# Designing a minibinder against ribosomal protein bL17

A methionine sits among the arginines on one face of bL17, a protein of the bacterial large ribosomal subunit. With nearby leucines and a tyrosine, it forms a nonpolar patch in a mostly helical, positively charged site. Every structure and binding effect described here is a prediction, not a measurement.

The target sequence: MRHRKKGRSLSRTASHRKATLRNMATSLFRHERIETTTAKAKELRPYAERLITMARRGDLHSRRLAARHVADREVLGKLFTDIAPRFQERPGGYTRILKLGHRKGDAAEMALIELVERTDA

The starting binder, 65 residues long: DEPDFIAILELIEDDYDEVREQLEDLEEDGLDDGEEYDELKAYFRELKRAIREYRRKIRRARRQR

Predicted starting complex, target first:
């Protein structure tokens, strides 16, 4: 009952979080490495890894389903034709989180999340 | 194998829930007879089919253990 909870009428907030995760995953696949807070990196990691799994295992519907999550056509193509093939022999663990310490001012813990197999520049 | 199928099923189920809510919103507003509604409804059927397919894959993988 995701949208029928009275007193928690936050469907817009949940939609905003999903949009944020989609944007972060797209950025991760585009750049293969992004910096964010540790909390956001931990939330992103399982989501991004599920998308890589879908691209690895791809069946008839996988591209269309993944397009709901990665709207950028070029990045979606990269996920299926470049990123996923790197991990065909790997059962999981497609990303790593590296802690970078605390940001000045607000003391937010920062982290780098990256693909474990990356394109060299 | 079974962990991969479970991961994919989670993505499909999340999308299924979101699309179901979108359809309910359109139905509540009386907008259930346009192109937007028809396309979303067709995608919803696709998601239901995909859920059944992945549940079957998971059951099959468990039997092979």
């Amino acid at each position: 009952m995701r949208h029928r909870k009275k007193g928690r009428s936050l469907s817009r907030t949940a939609s905003h979080r999903k949009a944020t995760l989609r944007n972060m995953a797209t950025s991760l696949f585009r750049h293969e490495r992004i910096e964010t807070t540790t909390a956001k990196a931990k939330e992103l990691r399982p989501y991004a890894e599920r998308l890589i799994t879908m691209a690895r295992r791809g069946d008839l519907h996988s591209r269309r389903l993944a397009a709901r999550h990665v709207a950028d056509r070029e990045v979606l193509g990269k996920l299926f034709t470049d990123i996923a093939p790197r991990f065909q022999e790997r059962p999981g663990g497609y990303t790593r989180i590296l802690k970078l310490g605390h940001r000045k001012g607000d003391a937010a813990e920062m982290a780098l999340i990256e693909l474990v197999e990356r394109t060299d520049a | 194998d079974e962990p991969d199928f479970i991961a994919i099923l989670e993505l499909i189920e999340d999308d299924y829930d979101e699309v179901r809510e979108q359809l309910e919103d359109l139905e509540e507003d009386g907008l259930d007879d346009g192109e937007e509604y028809d396309e979303l409804k067709a995608y919803f059927r696709e998601l239901k089919r995909a859920i059944r397919e992945y549940r079957r894959k998971i059951r099959r993988a468990r039997r092979q253990r």

The binder's first helix lays I8, L11 and I12 on the patch around target M54, while D4, E10, D15 and E18 form salt bridges with arginines. Its second helix contributes Y43, E46 and Y54. Each trial alters the working design, the best so far, and is compared with it.

## Trial 1: D4I + A7W + Q22D

With D4I + A7W + Q22D, the design is expected to be a much weaker binder. Binder D4 originally bridges target R56 and R57, A7 rests against R50 and T53, and Q22 only grazes R68. The variant has no reliable placement. Isoleucine cannot form salt bridges, and tryptophan may crowd the space alanine occupies.

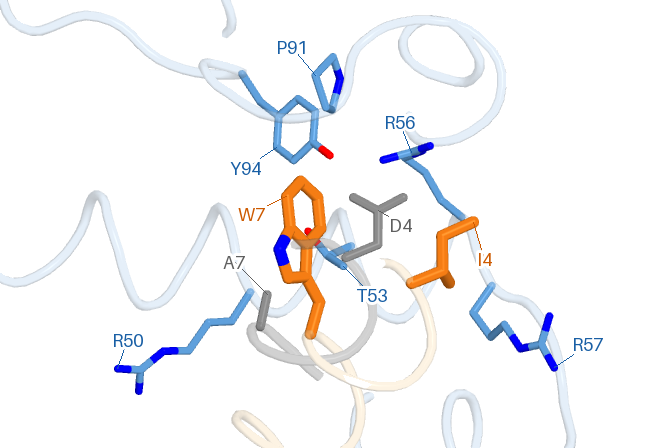
D4I and A7W near target R50, T53, R56 and R57, with old side chains gray, new ones orange and target residues blue. Each close-up shows one of several predicted models, with close polar atoms joined by dashes; only those that persist from model to model count as bonds in the text.

## Trial 2: Y43R + Y54N

Y43R + Y54N is also expected to make a far weaker binder. On the second helix, Y43 lies against target L65 and R68, and Y54 hydrogen-bonds to target D59. No dependable complex emerges after the changes. Arginine may be repelled by this basic surface, and asparagine may be too short to reach D59.

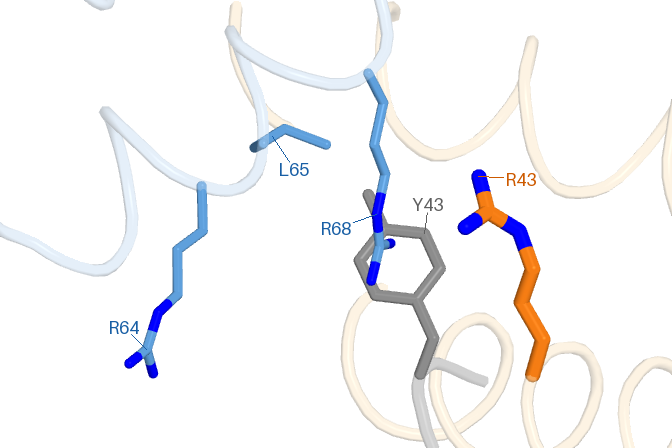
Y43R beside target R64, L65 and R68.

## Trial 3: I8W + L11W

The expectation for I8W + L11W is a weaker binder. Binder I8 normally covers target M54 and R57, while L11 nestles among Y47, R50, L51 and M54. The variant's position is uncertain. Tryptophan is hydrophobic too, but its broad, rigid rings may not fit here.

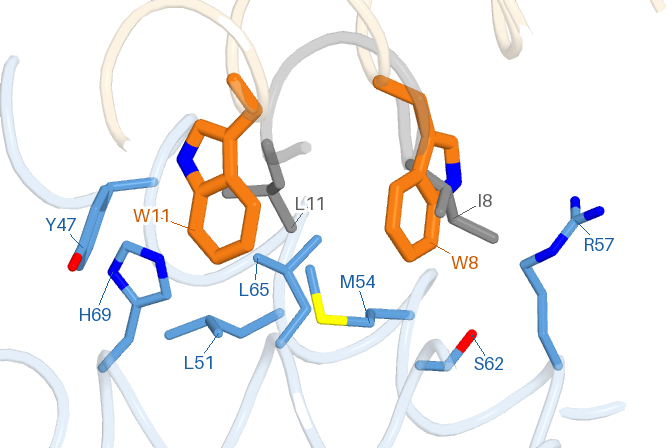
L11W and I8W among target Y47, L51, M54 and R57.

## Trial 4: I8K + L11Q + R49E

A weaker binder is expected from I8K + L11Q + R49E, again without a trustworthy pose. Binder R49 has no lasting target contact, so suspicion falls on the other changes. They put polar groups on the nonpolar patch, with the lysine close to the like charge of target R57.

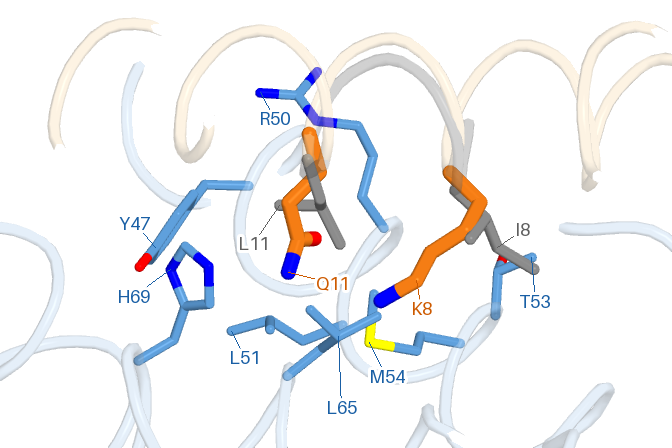
L11Q and I8K, overlaid on the earlier pose, near target Y47, L51 and M54.

## Trial 5: E28Q + E46Q + E53Y

E28Q + E46Q + E53Y is expected to be a much stronger binder and becomes the working design. Binder E53 only brushes target H61, whereas Y53 lies against the loop residues D59 and L60. Q46 keeps a hydrogen bond to H61 and exchanges the R64 salt bridge for a hydrogen bond. Q28 just reaches target R4, and binder Y54 loses its bond to D59.

Replacing an acid with a ring beside the acidic D59 is a plausible source of the gain, though no change is tested alone.

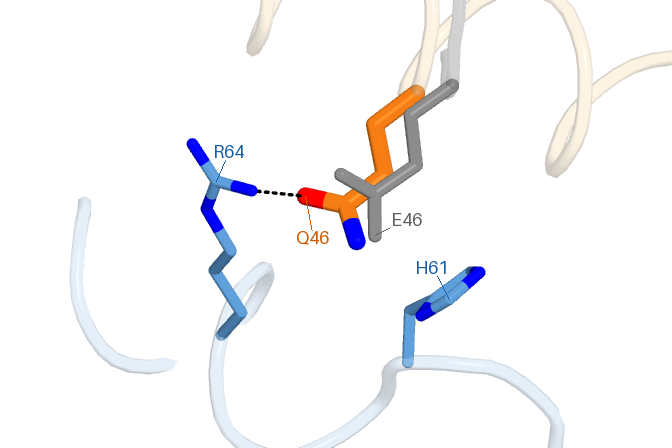
E46Q with target H61 and R64.

## Trial 6: A7L + D29Y

A7L + D29Y yields what is expected to be a far weaker binder, with no credible docking. Binder A7 lightly touches target R50 and T53, and D29 has no stable contact. As in trial 1, a larger residue at position 7 may push the helix away.

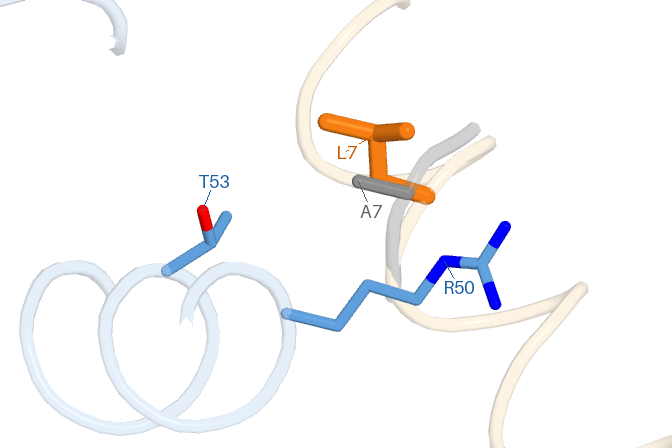
A7L next to target R50 and T53.

## Trial 7: L11A + E24D + R49L

After L11A + E24D + R49L, the design is expected to be about as strong a binder as before, and the working design stays. The pose changes, however. Binder A11 meets target R45 instead of the patch around L51 and M54. Position 24 remains out of contact, and position 49 loses a faint touch on target L60 and H61. The tie therefore does not show that leucine is dispensable in the original arrangement.

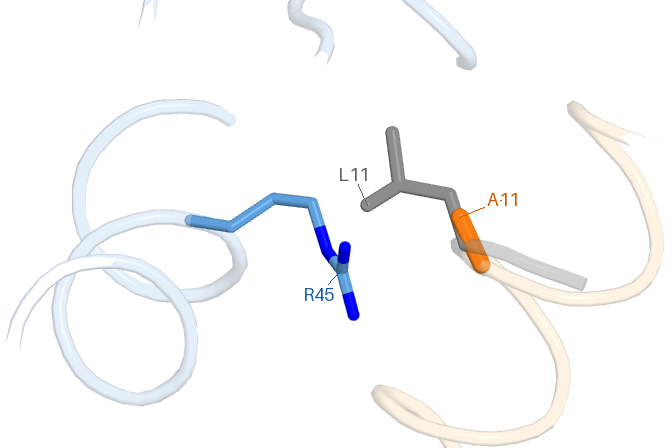
L11A near target R45, with the old binder overlaid on the new pose.

## Trial 8: D14E + D15E + E18F

We expect a stronger binder from D14E + D15E + E18F, and these changes are carried forward. Binder E14 bridges target R17, where the aspartate only skimmed K18. Position 15 leaves R68 to pair with K18 and R22 and lie against H69. F18 gives up the old R22 salt bridge and rests on target S15 and K18.

Elsewhere, binder D25 gains a hydrogen bond to target S11, and Y54 regains its bond to D59. Q46 meets L65 but loses its R64 hydrogen bond, while Y43 slips off R64 and L65. Glutamate's extra reach and a ring against lysine's carbon chain may both help.

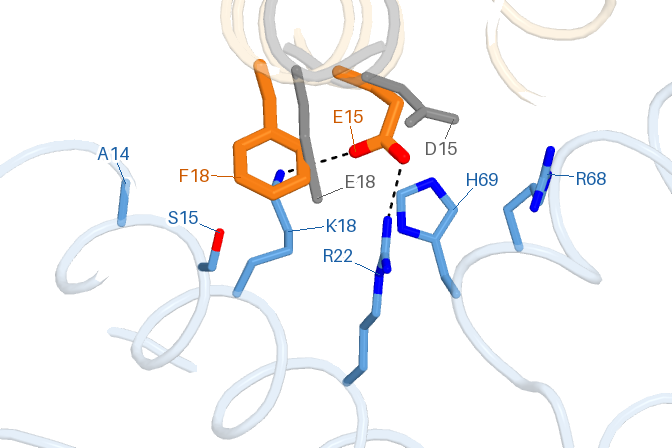
D15E and E18F with target S15, K18, R22, R68 and H69.

## Trial 9: F18E + E21D + Y43M

F18E + E21D + Y43M should be a much weaker binder, and it finds no convincing pose. The binder loses the F18 ring from target S15 and K18 and the Y43 ring from R68. E21 has no regular contact to lose. Flat rings may suit these long basic side chains, but the two losses cannot be separated.

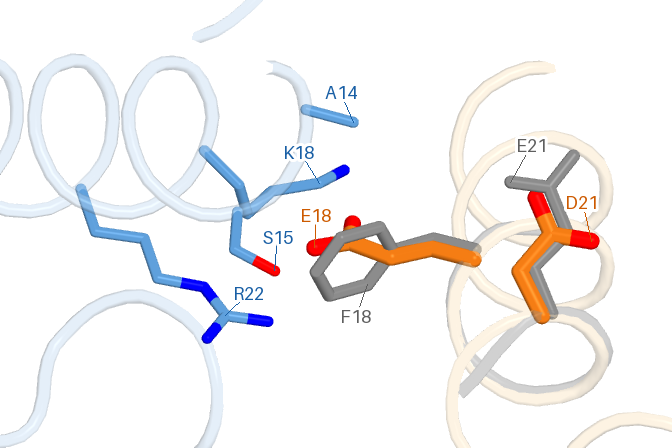
F18E and E21D, overlaid on the earlier pose, near target S15, K18 and R22.

## Trial 10: A7L + E24Q + D29E

For A7L + E24Q + D29E, a far weaker binder is expected, and its placement is unresolved. In the working design, A7 grazes target R50, E24 has no lasting partner, and D29 now bridges target R8. Since D29E preserves the charge, the recurring leucine at position 7 is the likelier culprit.

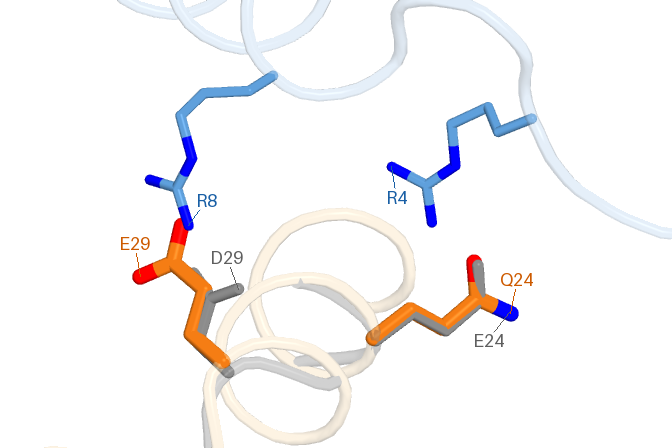
D29E and E24Q, overlaid on the earlier pose, near target R4 and R8.

## Trial 11: F5R + L11H + E15D

F5R + L11H + E15D is expected to be a weaker binder. It docks differently, with position 5 no longer against target R57 and H11 on target R45 rather than the nonpolar patch. Binder position 15 abandons K18, R22 and H69 to bridge R45 and touch P46, at the price of approaching the like-charged target E49. As in trial 7, replacing L11 accompanies a move toward R45, suggesting that leucine helps fix the pose.

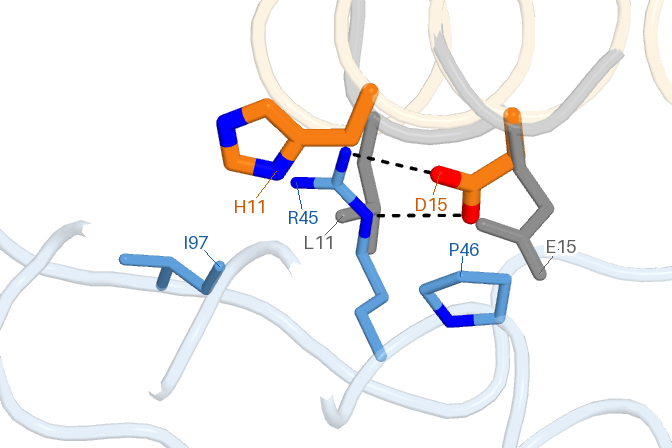
E15D and L11H near target R45 and P46, with the old binder overlaid on the new pose.

## Trial 12: L11A + E14K + E15Q

A much weaker binder is the expected result of L11A + E14K + E15Q, which cannot be placed reliably. Alanine shortens the binder's reach into the patch, lysine reverses the charge facing target R17, and glutamine cannot form salt bridges with K18 and R22. Because L11A appeared in a tie earlier, the charge changes probably contribute.

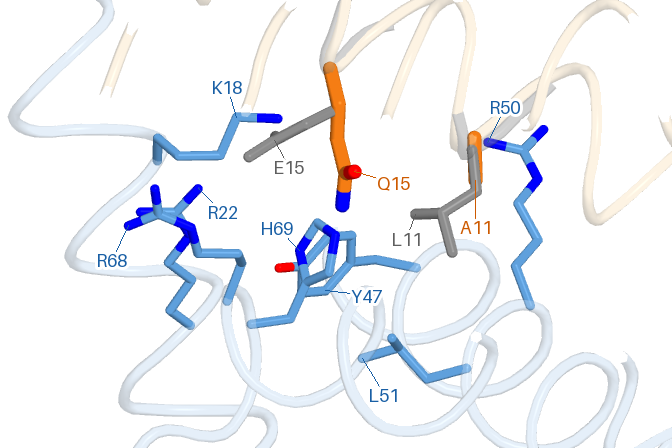
E15Q and L11A, overlaid on the earlier pose, near target K18, R22, Y47 and L51.

## Trial 13: I8E + E21I

With I8E + E21I, expect a far weaker binder and no well-defined complex. Binder I8 sits against target T53, M54 and R57, while E21 has no persistent contact. Even on this basic target, an acid probably costs too much to bury against methionine. Together with the tryptophan and lysine variants, this suggests that position 8 needs a moderately sized nonpolar residue.

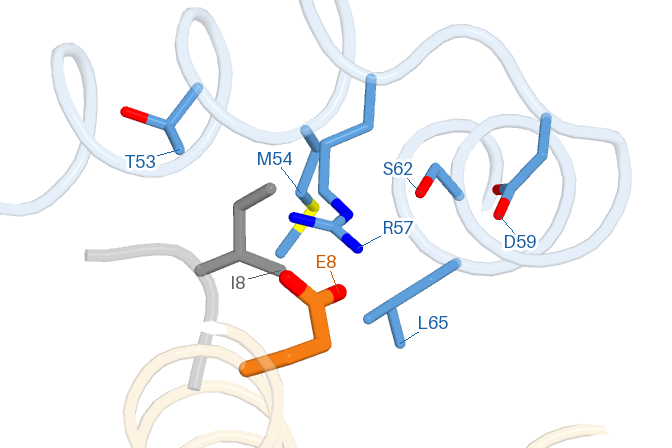
I8E beside target T53, M54 and R57.

## Trial 14: D25E + D29W + Y53L

D25E + D29W + Y53L is expected to be a considerably weaker binder, with an uncertain pose. Beforehand, binder D25 bridges target R4 and hydrogen-bonds to S11, D29 bridges R8, and Y53 covers D59. The changes lengthen one acid, remove another and take away a ring, and any of these could be responsible.

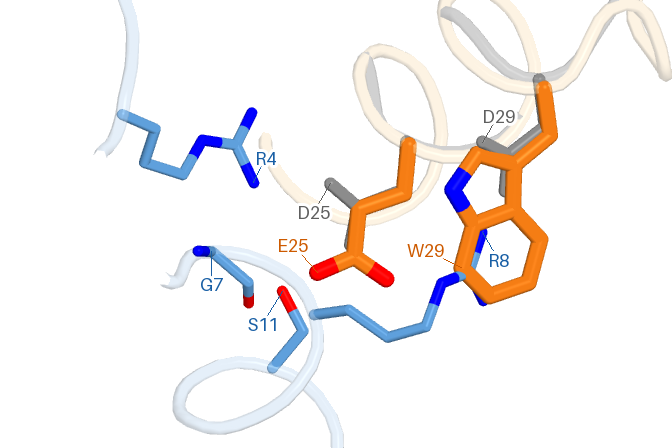
D29W and D25E, overlaid on the earlier pose, near target R4, R8 and S11.

## Trial 15: R45D + Q46E

R45D + Q46E is expected to give a stronger binder and becomes the working design. Binder position 46 keeps its contact with target L65 and, as glutamate again, lies along R64 and restores that salt bridge. Binder position 45 makes no steady contact before or after, though a more negative charge may help from a distance. The result also suggests that E46Q was not what drove the gain in trial 5.

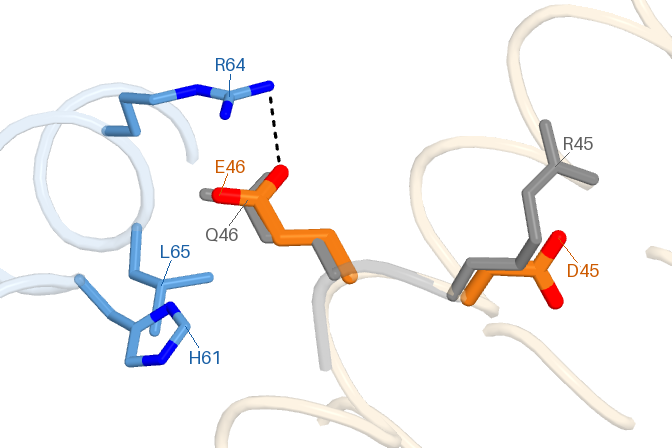
Q46E and R45D with target H61, R64 and L65.

## Trial 16: F5Q + A50E + Y54F

From F5Q + A50E + Y54F we expect a much weaker binder, for which no clear pose is found. Binder F5 had rested on target R57, A50 on H61, and Y54 on D59. Glutamine removes a ring, glutamate adds bulk and charge at a close contact, and phenylalanine lacks the hydroxyl that can bond to D59. Their individual costs are unknown.

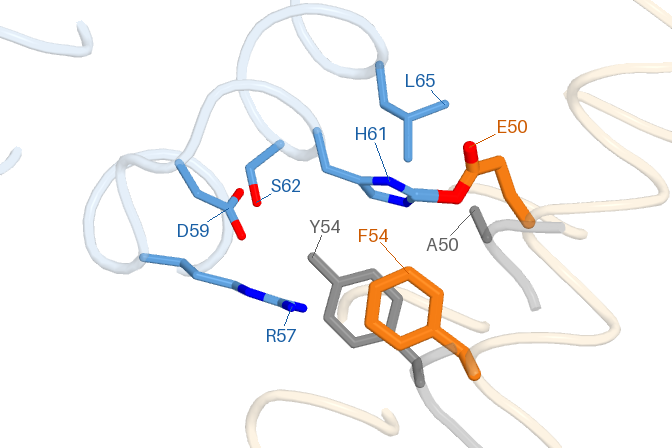
A50E and Y54F near target D59, H61 and L65.

## What the target wants

The best design comes from trial 15 and is expected to be a much stronger binder than the start, with a confidently predicted interface. It carries D14E + D15E + E18F + E28Q + R45D + E53Y.

The final sequence: DEPDFIAILELIEEEYDFVREQLEDLEQDGLDDGEEYDELKAYFDELKRAIRYYRRKIRRARRQR

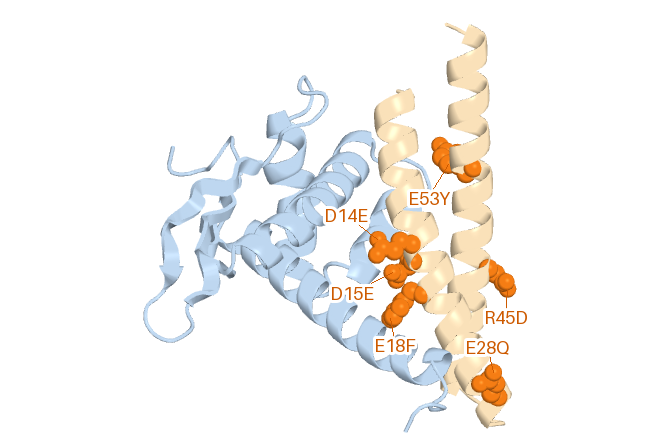
The final complex, with the target pale blue, the binder pale orange and side chains that differ from the start as orange spheres.

The predictions favor a nonpolar center of moderate size, with binder I8, L11 and I12 covering the patch around target Y47, L51, M54 and L65. Around it they favor acids that reach basic partners: binder D4 to target R56 and R57, E10 to R50, E15 to K18 and R22, D29 to R8, and E46 to R64.

Aromatic rings appear to suit the edges, with binder F5 on target R57, F18 on K18, Y43 on R68, and Y53 and Y54 at D59, where Y54 also supplies a hydrogen bond. Small residues seem preferable at binder positions 7 and 50.

The predictions argue against bulk at position 7, tryptophan or polar groups in the center, and new positive charges facing the target's arginines. Since every trial combines changes, these preferences are firmer as a pattern than at any single position.